# Designing a minibinder for a bacterial DUF2442 domain-containing protein

Target sequence: MSSSKNGTPTSTDTKVIRVKAVAVTASRLKVDFDDGRRHLLPLSWYPRLAHGTVKERNTWQLIAKGYGVHWPLLDEDLSAEGLLAGAPSGESTSSFENWLSSRPKAGKVN

Starting binder, 78 residues: GGLSFKEAIKLIKKSKKAKVVAVNIMPGKEKGKIRVILFLRPSEDRPLMPASGTINKKELEKLLKAVKKKKPEEIVFN

Predicted complex (target, then binder):
Amino acid sequence: MSSSKNGTPTSTDTKVIRVKAVAVTASRLKVDFDDGRRHLLPLSWYPRLAHGTVKERNTWQLIAKGYGVHWPLLDEDLSAEGLLAGAPSGESTSSFENWLSSRPKAGKVN
Amino acid sequence: GGLSFKEAIKLIKKSKKAKVVAVNIMPGKEKGKIRVILFLRPSEDRPLMPASGTINKKELEKLLKAVKKKKPEEIVFN
Repeated sequence: MSSSKNGTPTSTDTKVIRVKAVAVTASRLKVDFDDGRRHLLPLSWYPRLAHGTVKERNTWQLIAKGYGVHWPLLDEDLSAEGLLAGAPSGESTSSFENWLSSRPKAGKVN
Repeated sequence: GGLSFKEAIKLIKKSKKAKVVAVNIMPGKEKGKIRVILFLRPSEDRPLMPASGTINKKELEKLLKAVKKKKPEEIVFN
């Protein structure tokens, strides 16, 4: 059946793609999806994650029941669909630099 | 990465094509502030995009009225 891709197929009969878990290594963002798929993405595509400390990278939570992932110490949000598609961060250079300049350095905390 | 929060609000209020799929609501960093992450498609052929912002309780009440008209699949309070 050559059919038929319903235009809104993903949200009705089958689970829309959701993240089950992530892990950040020195060079990769690993993403496990709830349907068993796994992606390894270059960490450099996500500048806030790449710049974060190990603790900051490891502090994440699923949001909206897995439609996204939030890193509270980095104020970063990524969507499950973006991660499945291999989309890098869409953050502008100026947005990243503003975020970077607002961070405490060398362990100093605001 | 994604849409600005202001653009997302505009789409929710004015676009018939935009769909709100999910909303996540959590405490903000400052007392009295609430962080909201919207997951929406600007149109059917666009990927699901996050948009986040920080608002107060009165702004959240207004936003939720608009969001509910879009019949999201999930509204989650953390």

The site lay mainly on the target's strands. Target Ile63, Ala64 and Tyr67 formed a largely nonpolar patch beside Lys65, while His70 and the acidic Asp75, Asp77 and Glu81 offered polar partners. The binder faced this surface with four strands and a loop, in which its Leu48 made backbone hydrogen bonds to target Ser79 and Glu81.

All structures and effects on binding here are a prediction model's plausible guesses, and none was measured. Each round applied one or two swaps to the best design so far.

## The second strand

Round 1 tried R41K, replacing a binder arginine that formed a salt bridge with target Glu81. The swap was predicted to diminish binding. Lys41 kept the charge but made no lasting contact, perhaps because lysine is shorter and lacks arginine's broad hydrogen-bonding head.

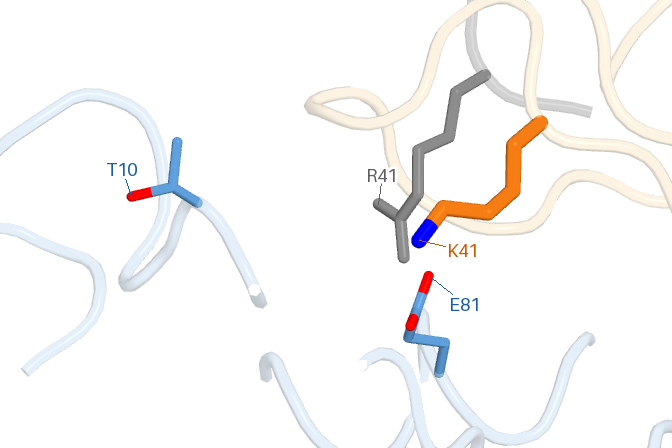
R41K near target Thr10 and Glu81, with the old side chain in gray, the new one in orange and target residues in blue. The close-ups each come from a single predicted structure, whose polar contacts are dashed; the description keeps to bonds found in a majority of the models.

Round 2 combined F39Q with R41L. Besides the arginine, this replaced a phenylalanine nestled among target Ile63, Ala64, Tyr67, Gly68 and Ser79. Predicted binding diminished, and the binder could not be placed reliably on the target. Losing the aromatic packing, the salt bridge or both could have been responsible.

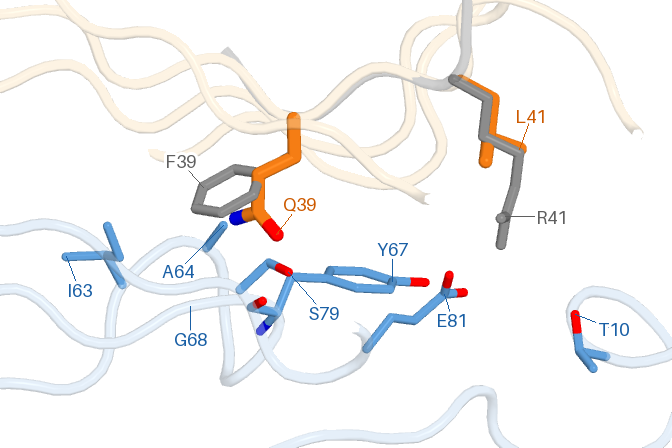
F39Q and R41L laid onto the earlier design's pose, with target Ile63, Tyr67, Ser79 and Glu81.

## Around the target's Tyr67

In round 3, K19Q changed a first-strand lysine that had no consistent partner on the target. Predicted binding stayed about the same. Gln19 found no partner either, suggesting that this charge mattered little to the interface.

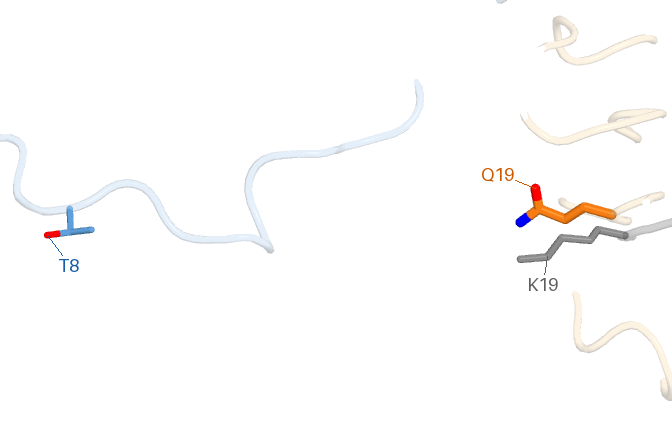
K19Q, shown with target Thr8.

Round 4 paired G1N with E74K. Binder Gly1 only grazed the target, whereas Glu74 lay against target Lys65 and Tyr67 and formed salt bridges with Arg18 and Lys65. The pair left modelled binding essentially unchanged. Lys74 sat near the like charge of target Arg18, but it packed against Tyr67 and hydrogen-bonded to it, and binder Lys29 gained a hydrogen bond to the backbone of target Pro72. These contacts may have offset the lost salt bridges.

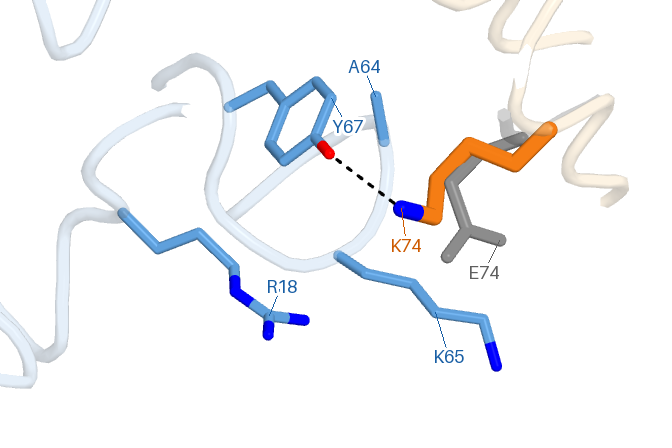
E74K among target Arg18, Ala64, Lys65 and Tyr67.

Round 5 made F39I and R41H, changing the binder's ring on the nonpolar patch and its partner for target Glu81. Together they were predicted to diminish binding sharply, and no dependable bound arrangement emerged. Isoleucine probably could not cover the same surface as a flat ring, and histidine is short and mostly uncharged, but the two effects could not be separated.

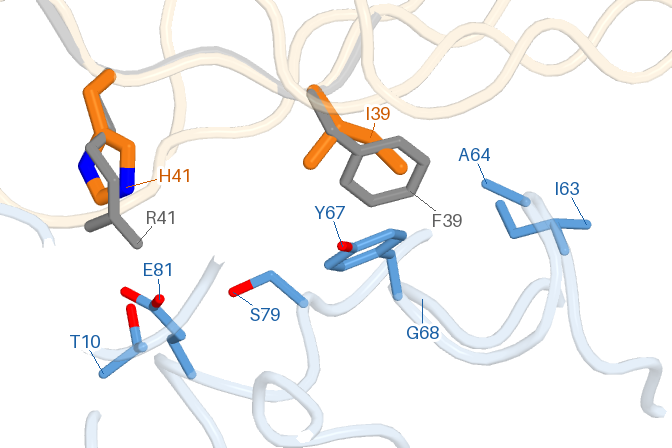
F39I and R41H laid onto the earlier design's pose, with target Ile63, Tyr67, Ser79 and Glu81.

Round 6 reversed a loop charge with E73K, where the glutamate had hydrogen-bonded to target Tyr67. This was predicted to boost binding, and the swap was carried forward. Lys73 rested against target Val16. Its longer hydrocarbon stem may have supplied packing worth more than the old hydrogen bond.

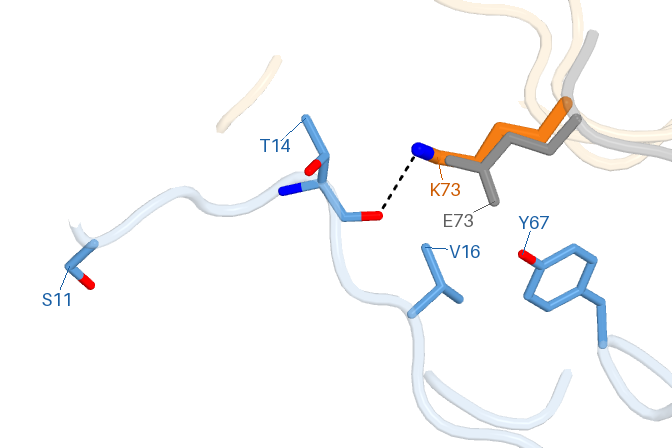
E73K with target Ser11, Thr14, Val16 and Tyr67.

Round 7 applied E74G to the design now carrying Lys73, in which Glu74 touched target Lys65 and Tyr67 and paired with the charge of Lys65. Computed binding diminished greatly. Gly74 held no stable contact, so the likely cost was the missing side chain, possibly compounded by glycine's tendency to loosen a strand.

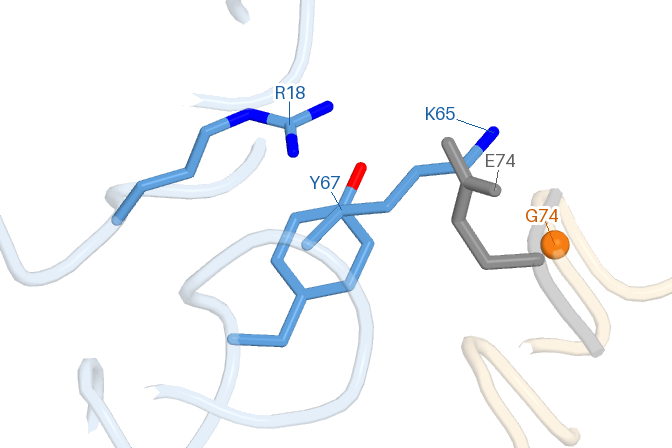
E74G beside target Arg18, Lys65 and Tyr67.

## The rim and the charged contacts

Round 8 brought A18L and N78Q. Binder Ala18 had no regular contact with the target, and Asn78 just brushed target Gln61. Little changed in predicted binding, and neither swap was kept. Leu18 stayed out of the interface, while Gln78 hydrogen-bonded to the backbone of target Leu62. A bond from a presumably mobile chain end may have been worth little.

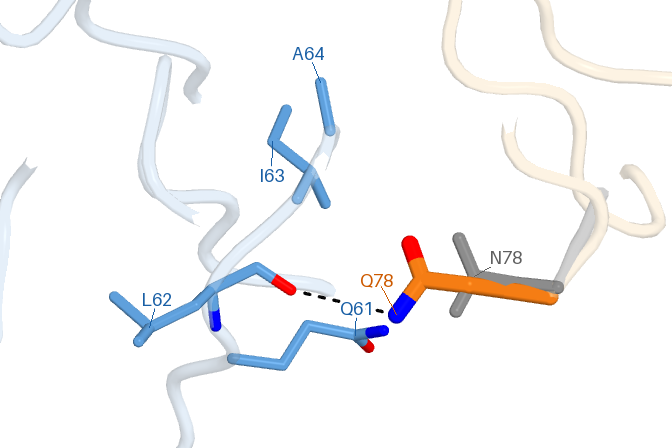
N78Q near target Gln61, Leu62, Ile63 and Ala64.

Round 9 tested R35K at an arginine that bridged to target Asp75 and Asp77. Modelled binding held level, so the best design so far retained Arg35. Lys35 made both salt bridges and also leaned on target His70, which suggested that either positive residue could serve here.

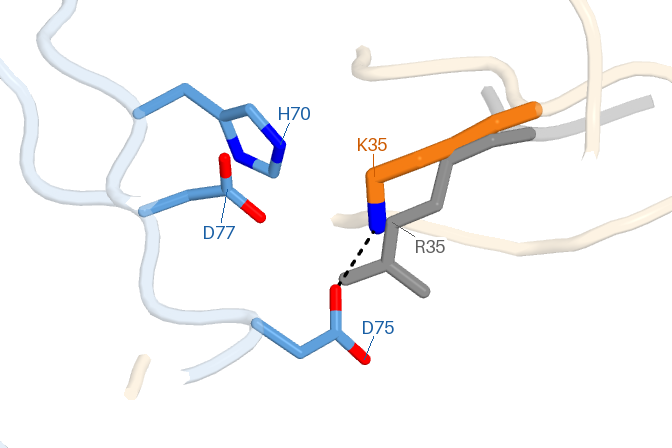
R35K facing target His70, Asp75 and Asp77.

Round 10 repeated R41K, now with Lys73 present and Arg41 still paired with target Glu81. Again the swap was predicted to diminish binding. This time Lys41 preserved the salt bridge and binder Leu48 gained packing against target Ser79, so the contacts did not explain the loss. Arginine may simply have engaged the carboxylate with better geometry.

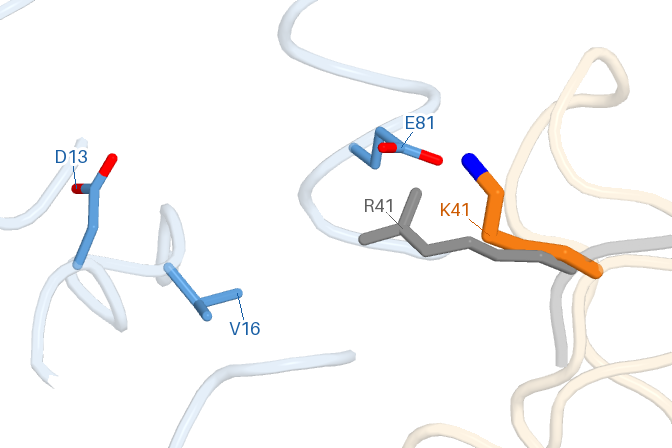
R41K with target Asp13, Val16 and Glu81.

In round 11, E74D shortened the binder side chain lying across target Lys65 and Tyr67 by one carbon. The prediction was for diminished binding. Asp74 kept its packing and salt bridge with Lys65 but no longer reached Tyr67, pointing to contact with that ring as more important than charge alone.

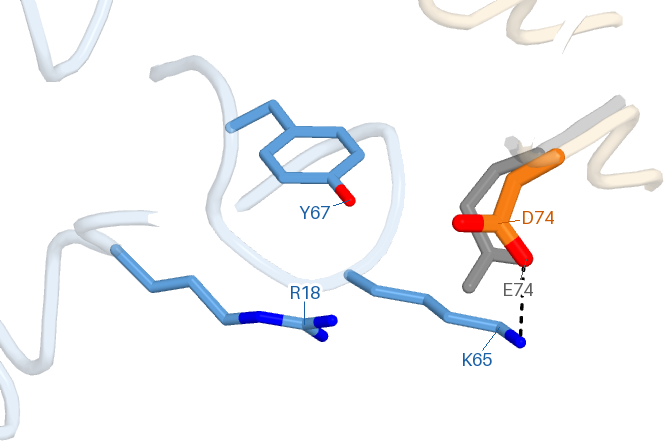
E74D beside target Arg18, Lys65 and Tyr67.

## Around the target's His70 and Ile63

Round 12 joined M26S to K73D. Binder Met26 had rested on target His70, and Lys73 on target Val16. Predicted binding was greatly diminished, leaving the binder's placement uncertain. Both new residues were short and polar and could have given up packing, so neither could be blamed alone.

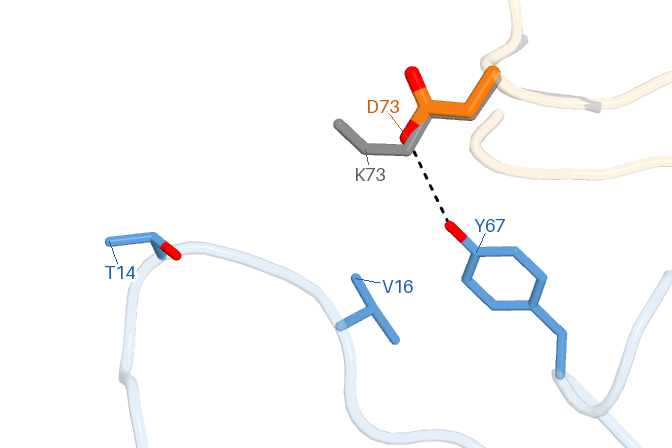
K73D with target Thr14, Val16 and Tyr67.

Round 13 introduced I37R where the isoleucine touched target Ile63 and Asp77. It was predicted to diminish binding severely, and no trustworthy complex was obtained. Despite the nearby target acids, a long, charged side chain probably fitted poorly in a space suited to a compact nonpolar one.

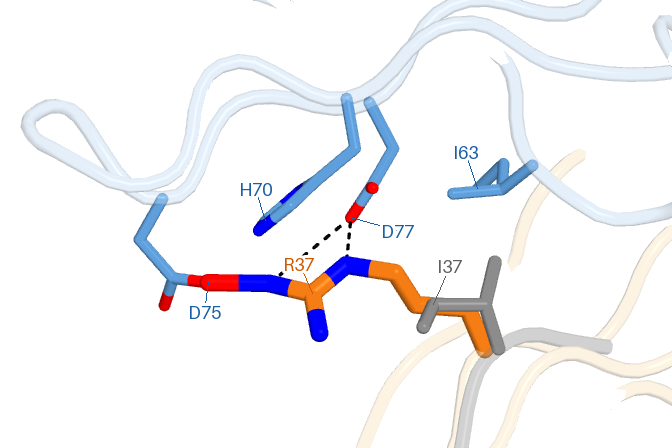
I37R among target Ile63, His70, Asp75 and Asp77.

Round 14 used F39I and R41M to replace the ring on the nonpolar patch and the arginine paired with target Glu81. Expected binding diminished steeply, again without a reliable placement. Both replacements were hydrophobic, suggesting that general greasiness could not stand in for the combination of ring and salt bridge.

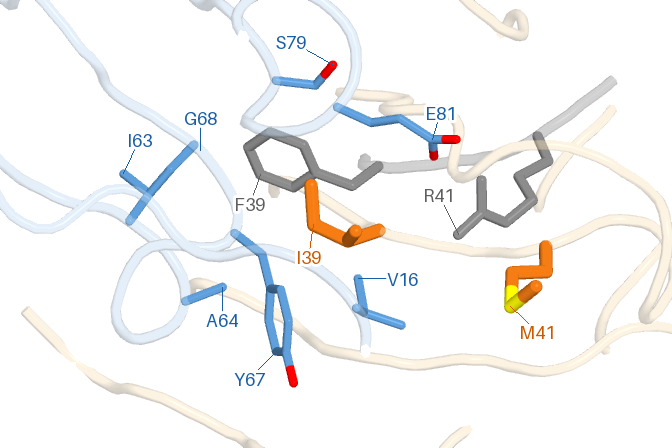
F39I and R41M with target Ile63, Ala64, Tyr67, Ser79 and Glu81.

Round 15 combined N24Q with R35K. Binder Asn24 had touched target Ile63 and Ala64 and hydrogen-bonded to the Ala64 backbone, while Arg35 bridged to target Asp75 and Asp77. The pair boosted predicted binding, and both swaps joined E73K in the best design so far.

Gln24 kept the hydrogen bond and the Ile63 contact, and Lys35 kept both salt bridges while adding contact with target His70. Hydrogen bonds from binder Gly1 to target Glu76 and from binder Ser52 to target Asp77 were lost. Since R35K alone had been neutral, the gain probably required Gln24, although the contacts gave no clear reason.

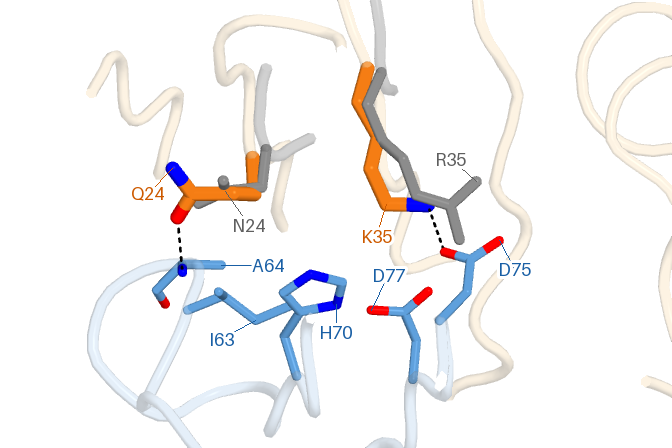
N24Q and R35K with target Ile63, Ala64, His70, Asp75 and Asp77.

Round 16 tried Q24F on the glutamine that touched target Ile63 and bonded to the Ala64 backbone. Binding was predicted to diminish markedly. Phe24 packed against both residues but could not make the hydrogen bond. Binder Lys35 also lost contact with target His70, and binder Pro47 with target Glu81, so the bulky ring may have shifted the wider interface.

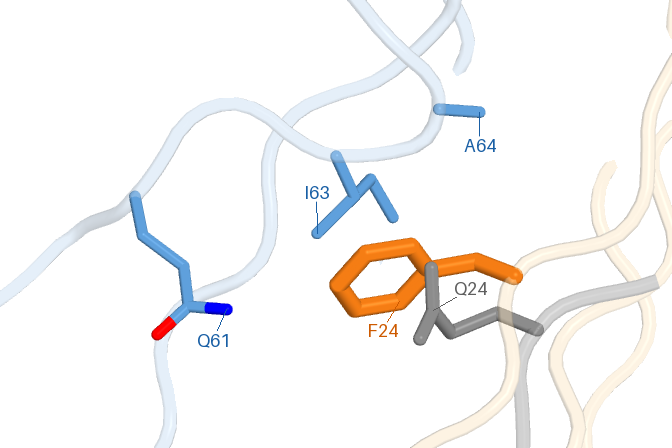
Q24F next to target Gln61, Ile63 and Ala64.

## The third and fourth strands and nearby loops

Round 17 made P50H and E74D. Binder Pro50 had sat against target Asp77 and Leu78, while Glu74 touched target Lys65 and Tyr67 and bridged to Arg18 and Lys65. The swaps greatly diminished computed binding. Asp74 again held only Lys65, and His50 contacted target Ser79 instead of the proline's partners. Binder Leu48 gained contact with target Val16 but lost its backbone bond to Ser79, and binder Pro47 left target Glu81. The drop exceeded that for E74D alone on an earlier design, hinting that His50 had disturbed the adjoining loop.

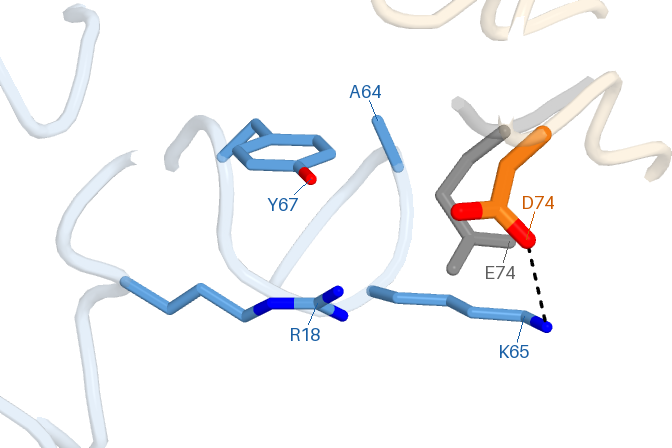
E74D among target Arg18, Ala64, Lys65 and Tyr67.

Round 18 paired P42L, at a loop proline with no persistent target contact, with E74I, at the glutamate engaging target Arg18, Lys65 and Tyr67. These swaps were predicted to boost binding strongly, and both were kept. Ile74 gave up the salt bridges and packed against target Ala64, Lys65 and Tyr67. The hydrogen bonds from binder Gly1 and Ser52 returned, and binder Pro47 reached target Gly82.

A nonpolar, strand-favoring isoleucine plausibly suited this patch. Leu42 remained off the target but could have reshaped its loop, so the credit belonged to the pair.

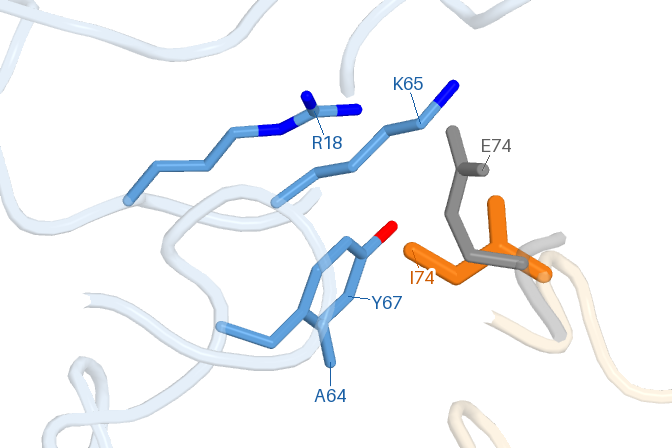
E74I among target Arg18, Ala64, Lys65 and Tyr67.

Round 19 tested K73L with I74W. By then binder Lys73 only skimmed target Lys15, Val16 and Tyr67, while Ile74 covered target Ala64, Lys65 and Tyr67. Predicted binding diminished. Leu73 touched target Asp13 and Tyr67, and Trp74 kept Lys65 and Tyr67 but missed Ala64. Binder Leu48 also came off target Tyr67, and binder Pro50 off target Asp77. The two new side chains may have crowded the area around Tyr67.

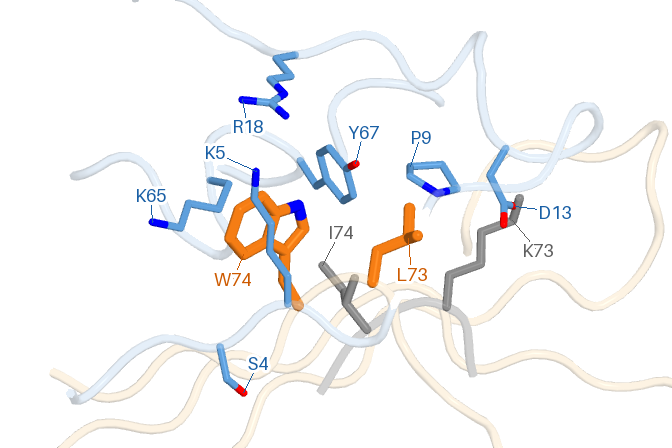
K73L and I74W with target Asp13, Arg18, Lys65 and Tyr67.

## The whole interface

The best design overall came from round 18. It carried N24Q, R35K, P42L, E73K and E74I, which together were predicted to boost binding greatly over the start, and its interface was modelled with confidence.

Final binder: GGLSFKEAIKLIKKSKKAKVVAVQIMPGKEKGKIKVILFLRLSEDRPLMPASGTINKKELEKLLKAVKKKKPKIIVFN

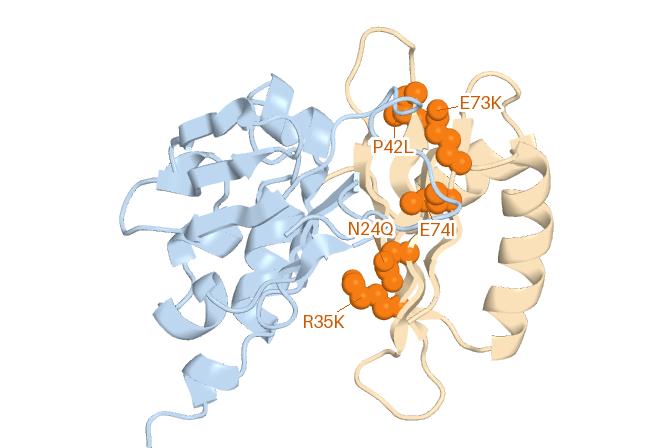
The final complex, with the target in pale blue, the binder in pale orange and the side chains that differ from the start as orange spheres.

The predictions favored a binder that covered target Ile63, Ala64 and Tyr67 with well-fitting nonpolar side chains: a compact Ile37, an aromatic Phe39 and a branched Ile74, supported by Val21, Ala22 and Val76. The evidence for two of these was shared, since Phe39 was only changed along with Arg41, and Ile74 arrived with Leu42.

Around that core, they favored binder Arg41 for target Glu81, either lysine or arginine at 35 for target Asp75 and Asp77, and an amide at 24, probably best glutamine, for the backbone of target Ala64. Lysine was preferred to glutamate at binder position 73. Binder Met26, Leu48 and Pro50 also held contacts in the final model, though none was tested alone.

The changes to avoid, by these predictions, were arginine at 37, phenylalanine at 24, lysine at 41, and replacing Phe39 and Arg41 together. Position 74 needed enough reach to touch target Tyr67, which glycine and aspartate lacked, while tryptophan may have been too large.